Sequence variants of a nanobody designed against a bacterial NifU family protein

Target, a bacterial NifU family protein: MKEQLIDLNDHMATIEQRVLEVLHNVNWMLEAHDSSAELIEVNGNTVIIRCIGACADCETDCVGVAFQERMPDIELILQ

Starting nanobody (VHH), numbered sequentially along the chain: EVQLQASGGGLVQAGGSLRLSCAASRSISGFLFMGWYRQAPGKQRELVASIFRRGSTQYPDSVKGRFAISRDNAENTVYLQMNSLKPEDTAVYYCNTGTAEEGEFWGQGTQVTVSS

Folding the sequences together gives this model.
Amino acid sequence: MKEQLIDLNDHMATIEQRVLEVLHNVNWMLEAHDSSAELIEVNGNTVIIRCIGACADCETDCVGVAFQERMPDIELILQ
Amino acid sequence: EVQLQASGGGLVQAGGSLRLSCAASRSISGFLFMGWYRQAPGKQRELVASIFRRGSTQYPDSVKGRFAISRDNAENTVYLQMNSLKPEDTAVYYCNTGTAEEGEFWGQGTQVTVSS
């Protein structure tokens, strides 16, 4: 029981932690374009991220590409 | 660990042109973004040109129409063409880039001085 709960928590924490690390690694260029991205939800392997700001290329060419490279197994939804 | 070297700066009269180069120690085709920044004494560093992996570019109003960023993946080099230079363009110019795994890297700067 405890091992299964730890595995579920580790899985969710691992996905969320990996998401936050990717967002951290791209934040420098988002900020340079007066933009930001925030994690909205992790639901299984589905990750919802909201992109904020005027930089449309930051959403697709940085956030989208970064997640394709670092986390290709998730389903990414950019809002 | 990416090494970036900016070069091509110098002294130029107002109205003139310069082309800066930023040579990278590895292939630039994998970078998410490449940018040129400048910093004048006593001022905050500012972004003056951006090129994204898919080739789109962005510029602040202060340089739009005068500066053009480009890249040559075969030479692992990013360029900044600066036209119609003004004394207020005087600054040290830096290039920067980053990857999703490693984050941000900065190069050494090159001095641009525009005399009136």

All structures and binding outcomes described here are computed, not measured.

(1) The first variant examines R54Y in the binder's CDR2. Predicted binding is diminished relative to the parent sequence, the best design so far. R54 lies against target D61 and forms a salt bridge with it, whereas the variant has no reliable modelled placement. A rigid, uncharged ring may be a poor match for this acidic site. The edit is dropped.

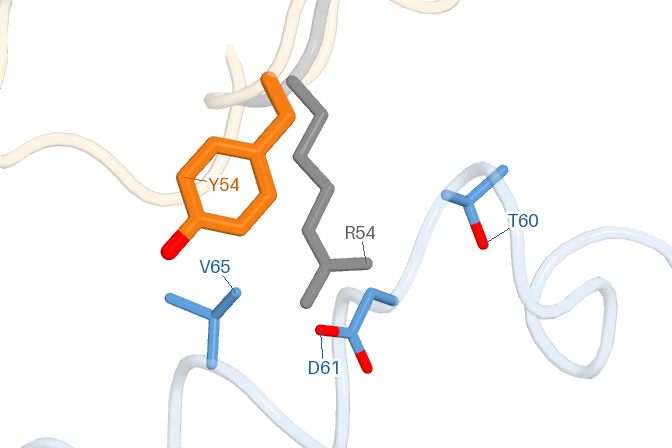
R54Y with target T60, D61 and V65, showing the old side chain in gray, the new one in orange and target residues in blue. Throughout, dashed lines are the polar contacts of just the one model drawn; a bond that most other predictions lack is treated as absent in the text.

(2) If G30R/F52K/N96E/E104Y is tested, it is expected to fall far behind the parent sequence. Before editing, binder F52 packs against target M29, H33, D57, C58 and D61. Binder N96 and E104, in CDR3, meet target W28, while G30, in CDR1, grazes target E69. The variant cannot be docked with confidence. Placing a charge in the partly nonpolar site of F52 is a plausible cause, although no edit is isolated. None is kept.

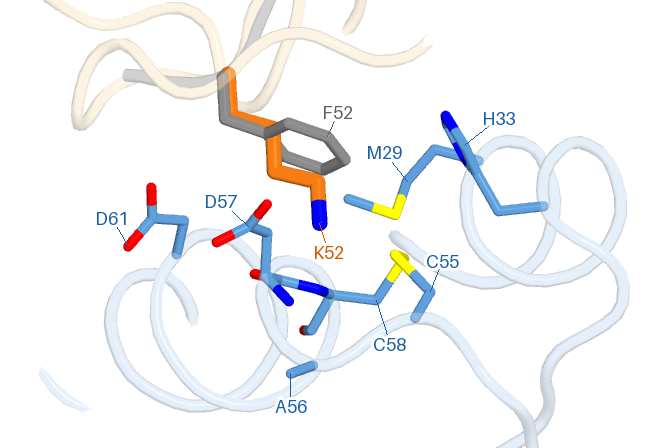
F52K with target M29, H33, D57, C58 and D61, with the variant superimposed on the earlier pose.

(3) For the S50Q variant, the computed verdict is a severely impaired binder. S50, in CDR2, sits against target H33 and hydrogen-bonds to it. Glutamine can also form hydrogen bonds, but no dependable complex emerges, suggesting that its longer side chain does not fit so close to the histidine. Serine stays.

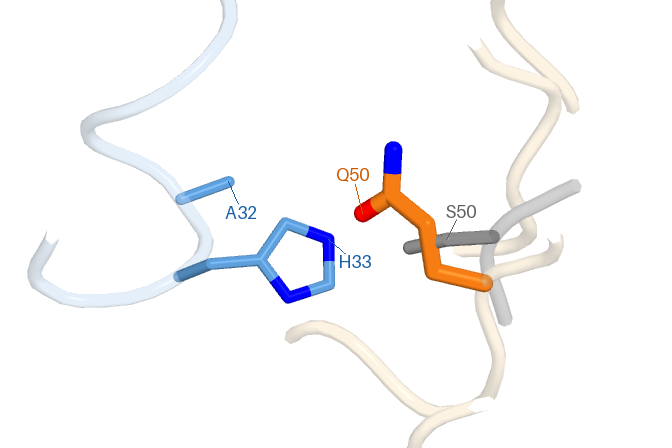
S50Q with target A32 and H33.

(4) Modelling suggests that L32I/F52N/T99Y/G103Q has little effect on recognition of the target. The binder does, however, sit differently. Its CDR1 residue 32 moves from target V65 and A66 to N27, W28 and E31, and N52 only brushes target N27 in place of the broad phenylalanine contact. In CDR3, residue 99 trades a marginal contact with target N25 for one with W28, and residue 103 loses its faint contact with both. A similar outcome can thus conceal a different interface. The parent sequence is retained.

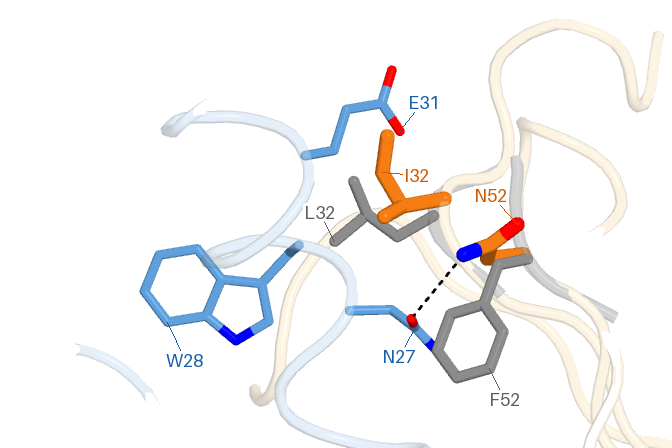
F52N and L32I with target N27, W28 and E31, with the earlier binder superimposed on the new pose.

(5) If F52Y alone is applied, predicted binding goes down. The tyrosine hydrogen-bonds to target H33 and still meets D61, but the packing against M29, H33, D57 and C58 is lost. Binder R54 gains a contact with target V65. Accommodating the hydroxyl appears to cost more in ring packing than the new bond returns, and F52 stays.

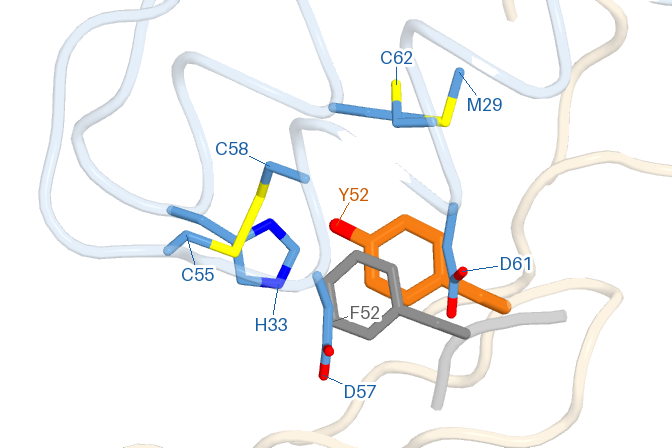
F52Y with target M29, H33, D57, C58 and D61.

(6) Here E101D, in CDR3, is examined. Modelled binding is essentially unaffected. The shorter acid still rests against target R70, although the backbone hydrogen bond from this position to target N25 disappears. Neither that bond nor the extra reach of glutamate seems decisive in this setting. The edit is not adopted.

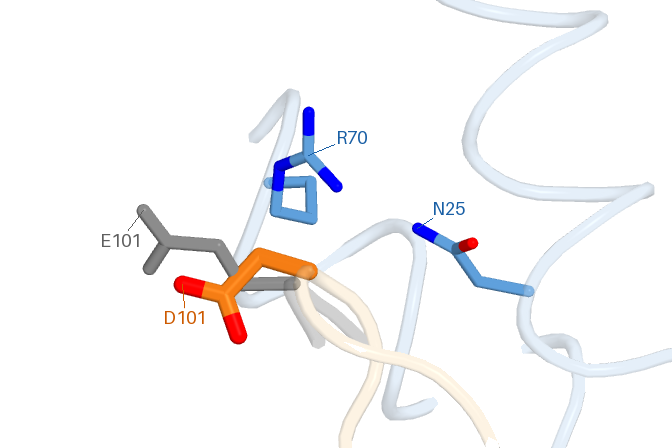
E101D with target N25 and R70.

(7) If S50H/F52K/R53W/G98Y is tested, it is predicted to trail the parent sequence by a wide margin. The edits replace three CDR2 contacts at once: S50 with target H33, F52 with the patch around target M29 and C58, and R53 with target V65 and, through a salt bridge, E69. They also add a ring at binder G98, which skims target W28. No reliable placement results. Crowding and lost packing could both contribute, and the set is discarded.

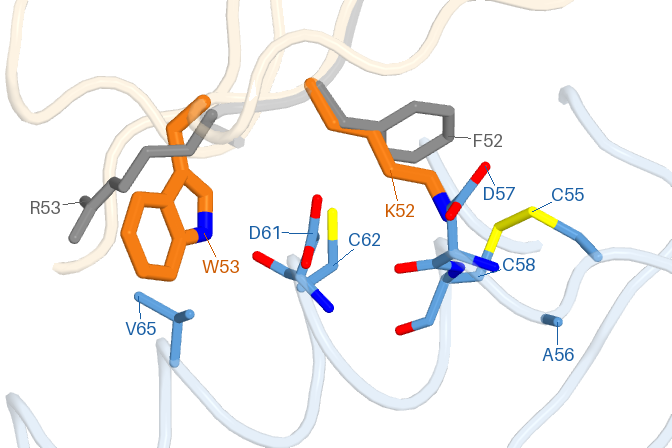
F52K and R53W with target D57, C58, D61, C62 and V65, with the variant superimposed on the earlier pose.

(8) For L32F/R54K, the predicted verdict is an impaired binder. In the parent sequence, L32 contacts target V65 and A66, and R54 pairs with target D61. The edits preserve hydrophobicity and positive charge, respectively, yet the variant's position on the target is uncertain. Side-chain shape may therefore matter at one or both sites. Neither edit is kept.

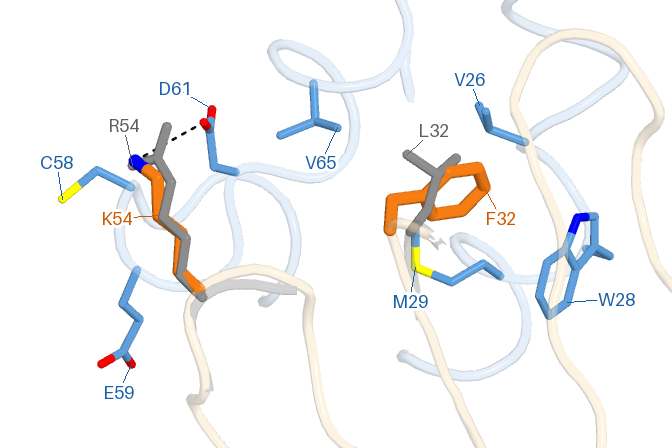
L32F and R54K with target V26, W28, M29, D61 and V65.

(9) Modelling suggests that F52Y/N96T hinders recognition of the target. The edits alter the binder ring beside target M29 and H33 and the CDR3 asparagine against target W28, and no trustworthy new contacts can be assigned. F52Y is already unfavorable alone. The branched threonine does not rescue it, but its own effect is unresolved. Both edits are dropped.

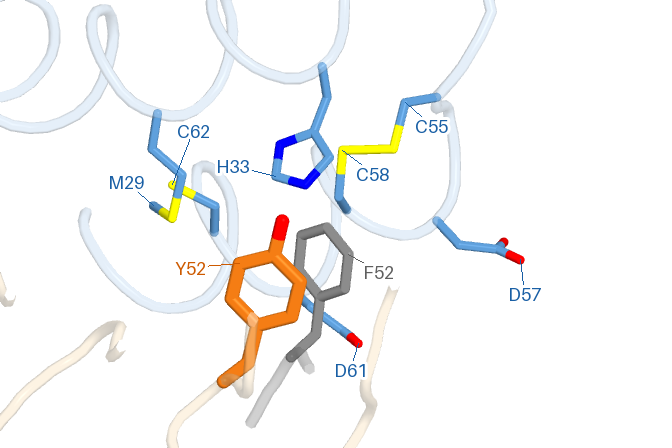
F52Y with target M29, H33, C58, D61 and C62.

(10) If R53V/E101A is applied, predicted binding goes up. V53 gives up the salt bridge to target E69, keeps V65 and adds C62, a pair suited to a compact nonpolar side chain. A101 retains both the contact with target R70 and the backbone hydrogen bond to N25, which needs no acidic group. Binder F52 shifts from target D57 and D61 to E59, and binder S56 loses its hydrogen bond to D57. The edits cannot be credited separately, and both enter the parent sequence.

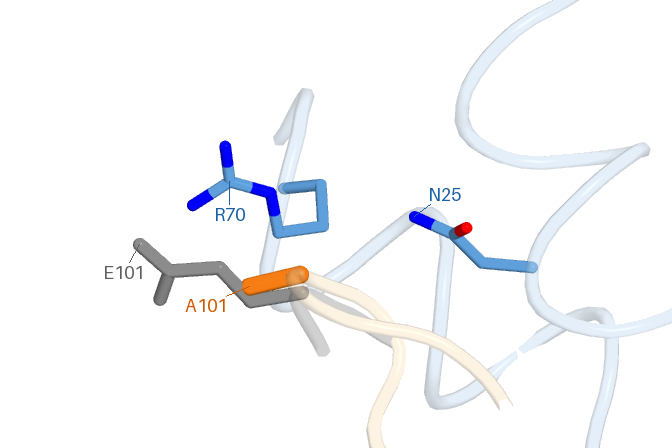
E101A with target N25 and R70.

(11) Here G98F/A101Q is examined. Computed binding is greatly diminished. Binder G98 lies just within reach of target W28, and A101 engages target N25 and R70. With both enlarged, the model finds no convincing complex. The CDR3 loop may lack room for a ring at 98 or depend on the flexibility of glycine, though a contribution from Q101 is not excluded. The parent sequence stands.

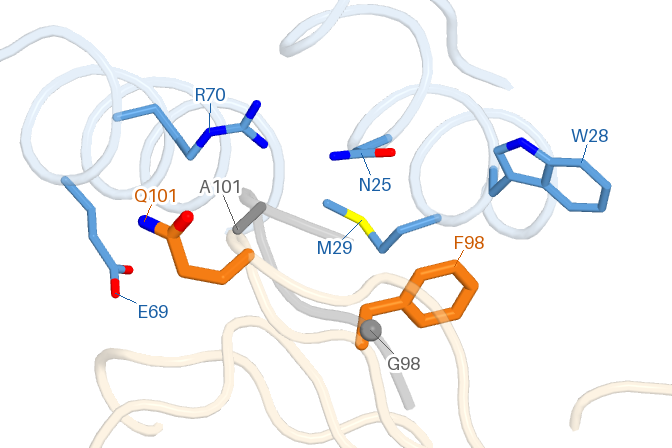
G98F and A101Q with target N25, W28 and R70.

(12) If L32Y is tested, it is expected to come out behind the parent sequence. Leucine contacts target V65 and A66, whereas tyrosine contacts V26, C62 and V65. CDR2 also rearranges: F52 and V53 lose target C62, F52 returns from E59 to D57 and D61, and S56 regains its bond to D57. The larger ring may displace CDR2 from C62. Leucine stays.

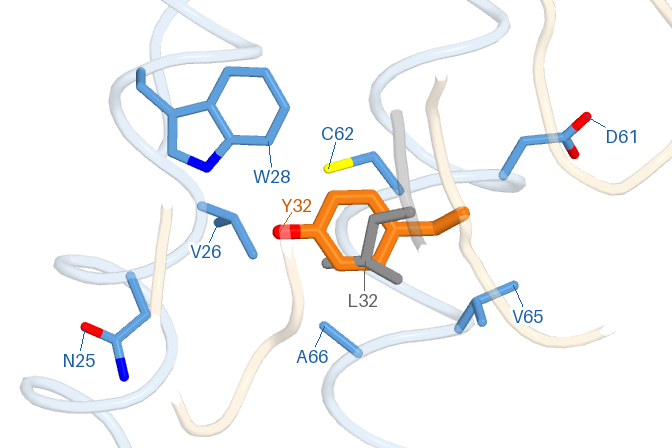
L32Y with target V26, C62, V65 and A66.

(13) For F33M/R54T/Q58Y/T99D, the computed verdict is an improved binder. In CDR1, the flexible, nonpolar M33 preserves the packing against target W28, M29 and H33. In CDR2, Y58 settles against target H33, which glutamine only grazed, while T54 forfeits the D61 salt bridge and makes little contact. Binder residue 99 remains marginal to target N25. Binder L32 exchanges target V65 for V26, and V53 loses target C62. Aromatic packing on H33 may help, but the edits are not separated. All four are carried forward.

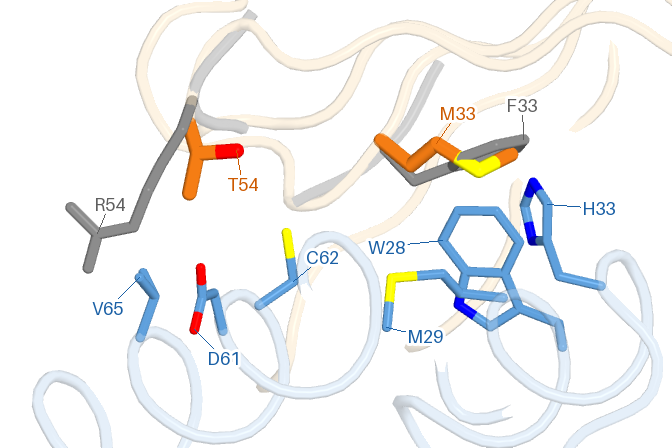
F33M and R54T with target W28, M29, H33, D61 and C62.

(14) Modelling suggests that L32Y, applied to the new parent sequence, strongly hinders recognition. Tyrosine keeps the leucine contacts with target V26 and A66, adds V65 and E69, and hydrogen-bonds to E69. These added contacts do not explain the loss. Together with variants 8 and 12, the result suggests that an aromatic ring fits poorly here. The edit is again dropped.

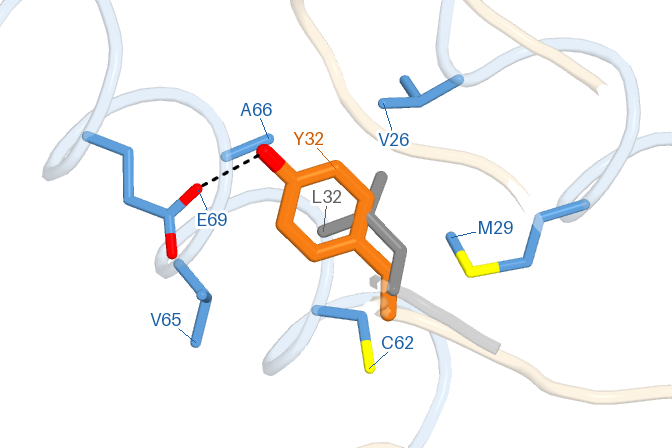
L32Y with target V26, V65, A66 and E69.

(15) If M34S is applied, modelled binding goes up. Neither methionine nor serine at this CDR1 position makes a persistent contact with the target, so the interface offers no direct explanation. The smaller residue might alter how the neighboring binder residues L32 and M33 are presented. S34 joins the parent sequence.

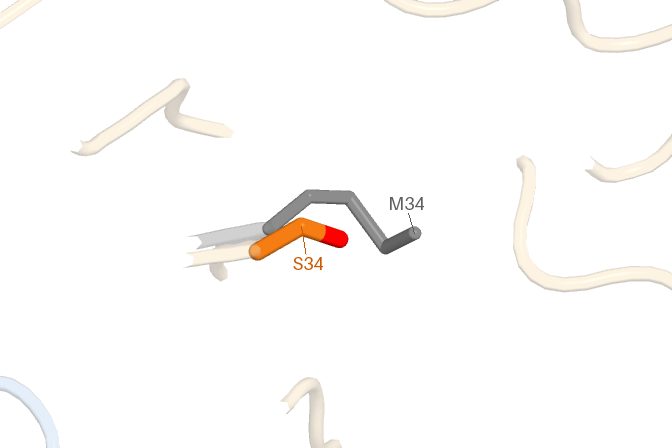
M34S, with no target residue near enough to be shown.

(16) Here S29E/E104V is examined. Predicted binding is enhanced. Binder residue 29, in CDR1, has no stable target contact before or after the edit, while residue 104, in CDR3, packs against target W28 in both forms. Valine is plausibly a better partner for the indole ring than a charged glutamate, although an indirect effect of E29 remains possible. Both edits are kept.

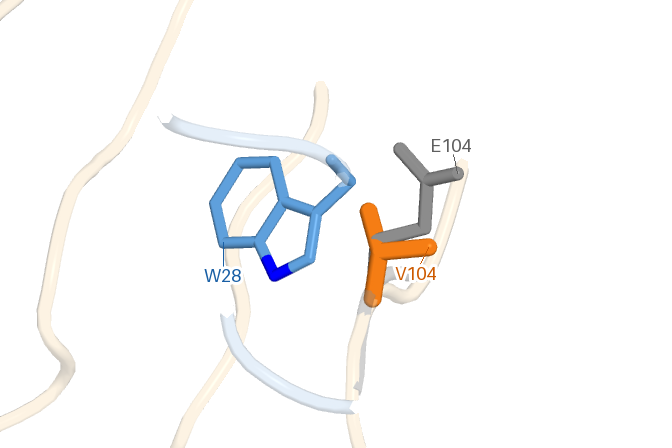
E104V with target W28.

(17) If F52E/E102D is tested, it is expected to finish far behind the parent sequence. Binder F52 lies against target M29, H33, C58, E59 and C62, whereas binder E102 only brushes target N25. The variant has no dependable placement. F52E is the likelier cause, since it removes the ring and would put a negative charge near target E59, but it is not tested alone. Neither edit is adopted.

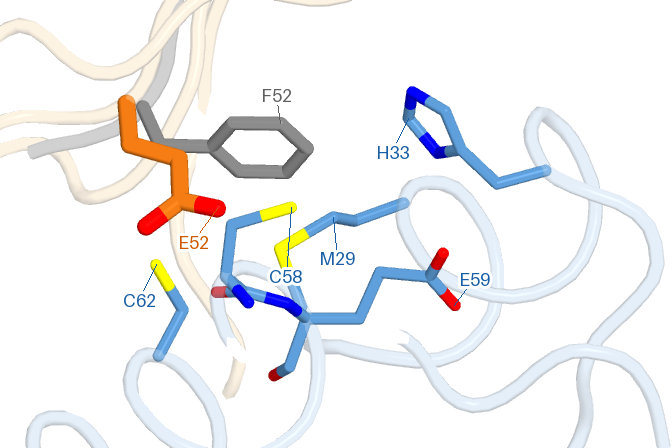
F52E with target M29, H33, C58, E59 and C62, with the variant superimposed on the earlier pose.

The best design overall is variant 16, which carries S29E/F33M/M34S/R53V/R54T/Q58Y/T99D/E101A/E104V. It is predicted to bind far better than the starting nanobody, and its interface is modelled with confidence.

Final sequence: EVQLQASGGGLVQAGGSLRLSCAASRSIEGFLMSGWYRQAPGKQRELVASIFVTGSTYYPDSVKGRFAISRDNAENTVYLQMNSLKPEDTAVYYCNTGDAAEGVFWGQGTQVTVSS

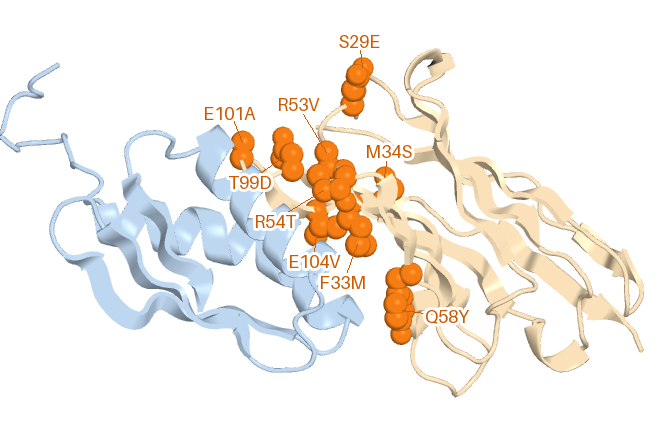
The final complex, with the target in pale blue, the binder in pale orange and side chains that differ from the start as orange spheres.

The predictions favor a closely fitted, largely nonpolar binder surface against the target's helices. Phenylalanine at binder position 52 covers target M29, H33, C58, E59 and C62. Target H33 also hydrogen-bonds to the binder's small S50 and is surrounded by its M33, Y58 and framework L47, while binder L47 and Y37 cover target A32. Target W28 is met by binder M33, N96 and V104. Aliphatic side chains suit binder position 32, against target V26 and A66, and position 53, against target V65. Alanine suffices at binder positions 100 and 101, which rest on target R70 and bond to N25 through the backbone.

The starting salt bridges to target D61 and E69 appear dispensable, and a position without steady contact can matter, as serine at binder position 34 shows. The other retained edits arrive in groups, so their individual value is uncertain. The predictions disfavor tyrosine at binder positions 32, 52 and 54, even where it adds a hydrogen bond, and glutamine at 50. On the weaker evidence of combined edits, they also argue against a charge at 52 or an aromatic ring at 98.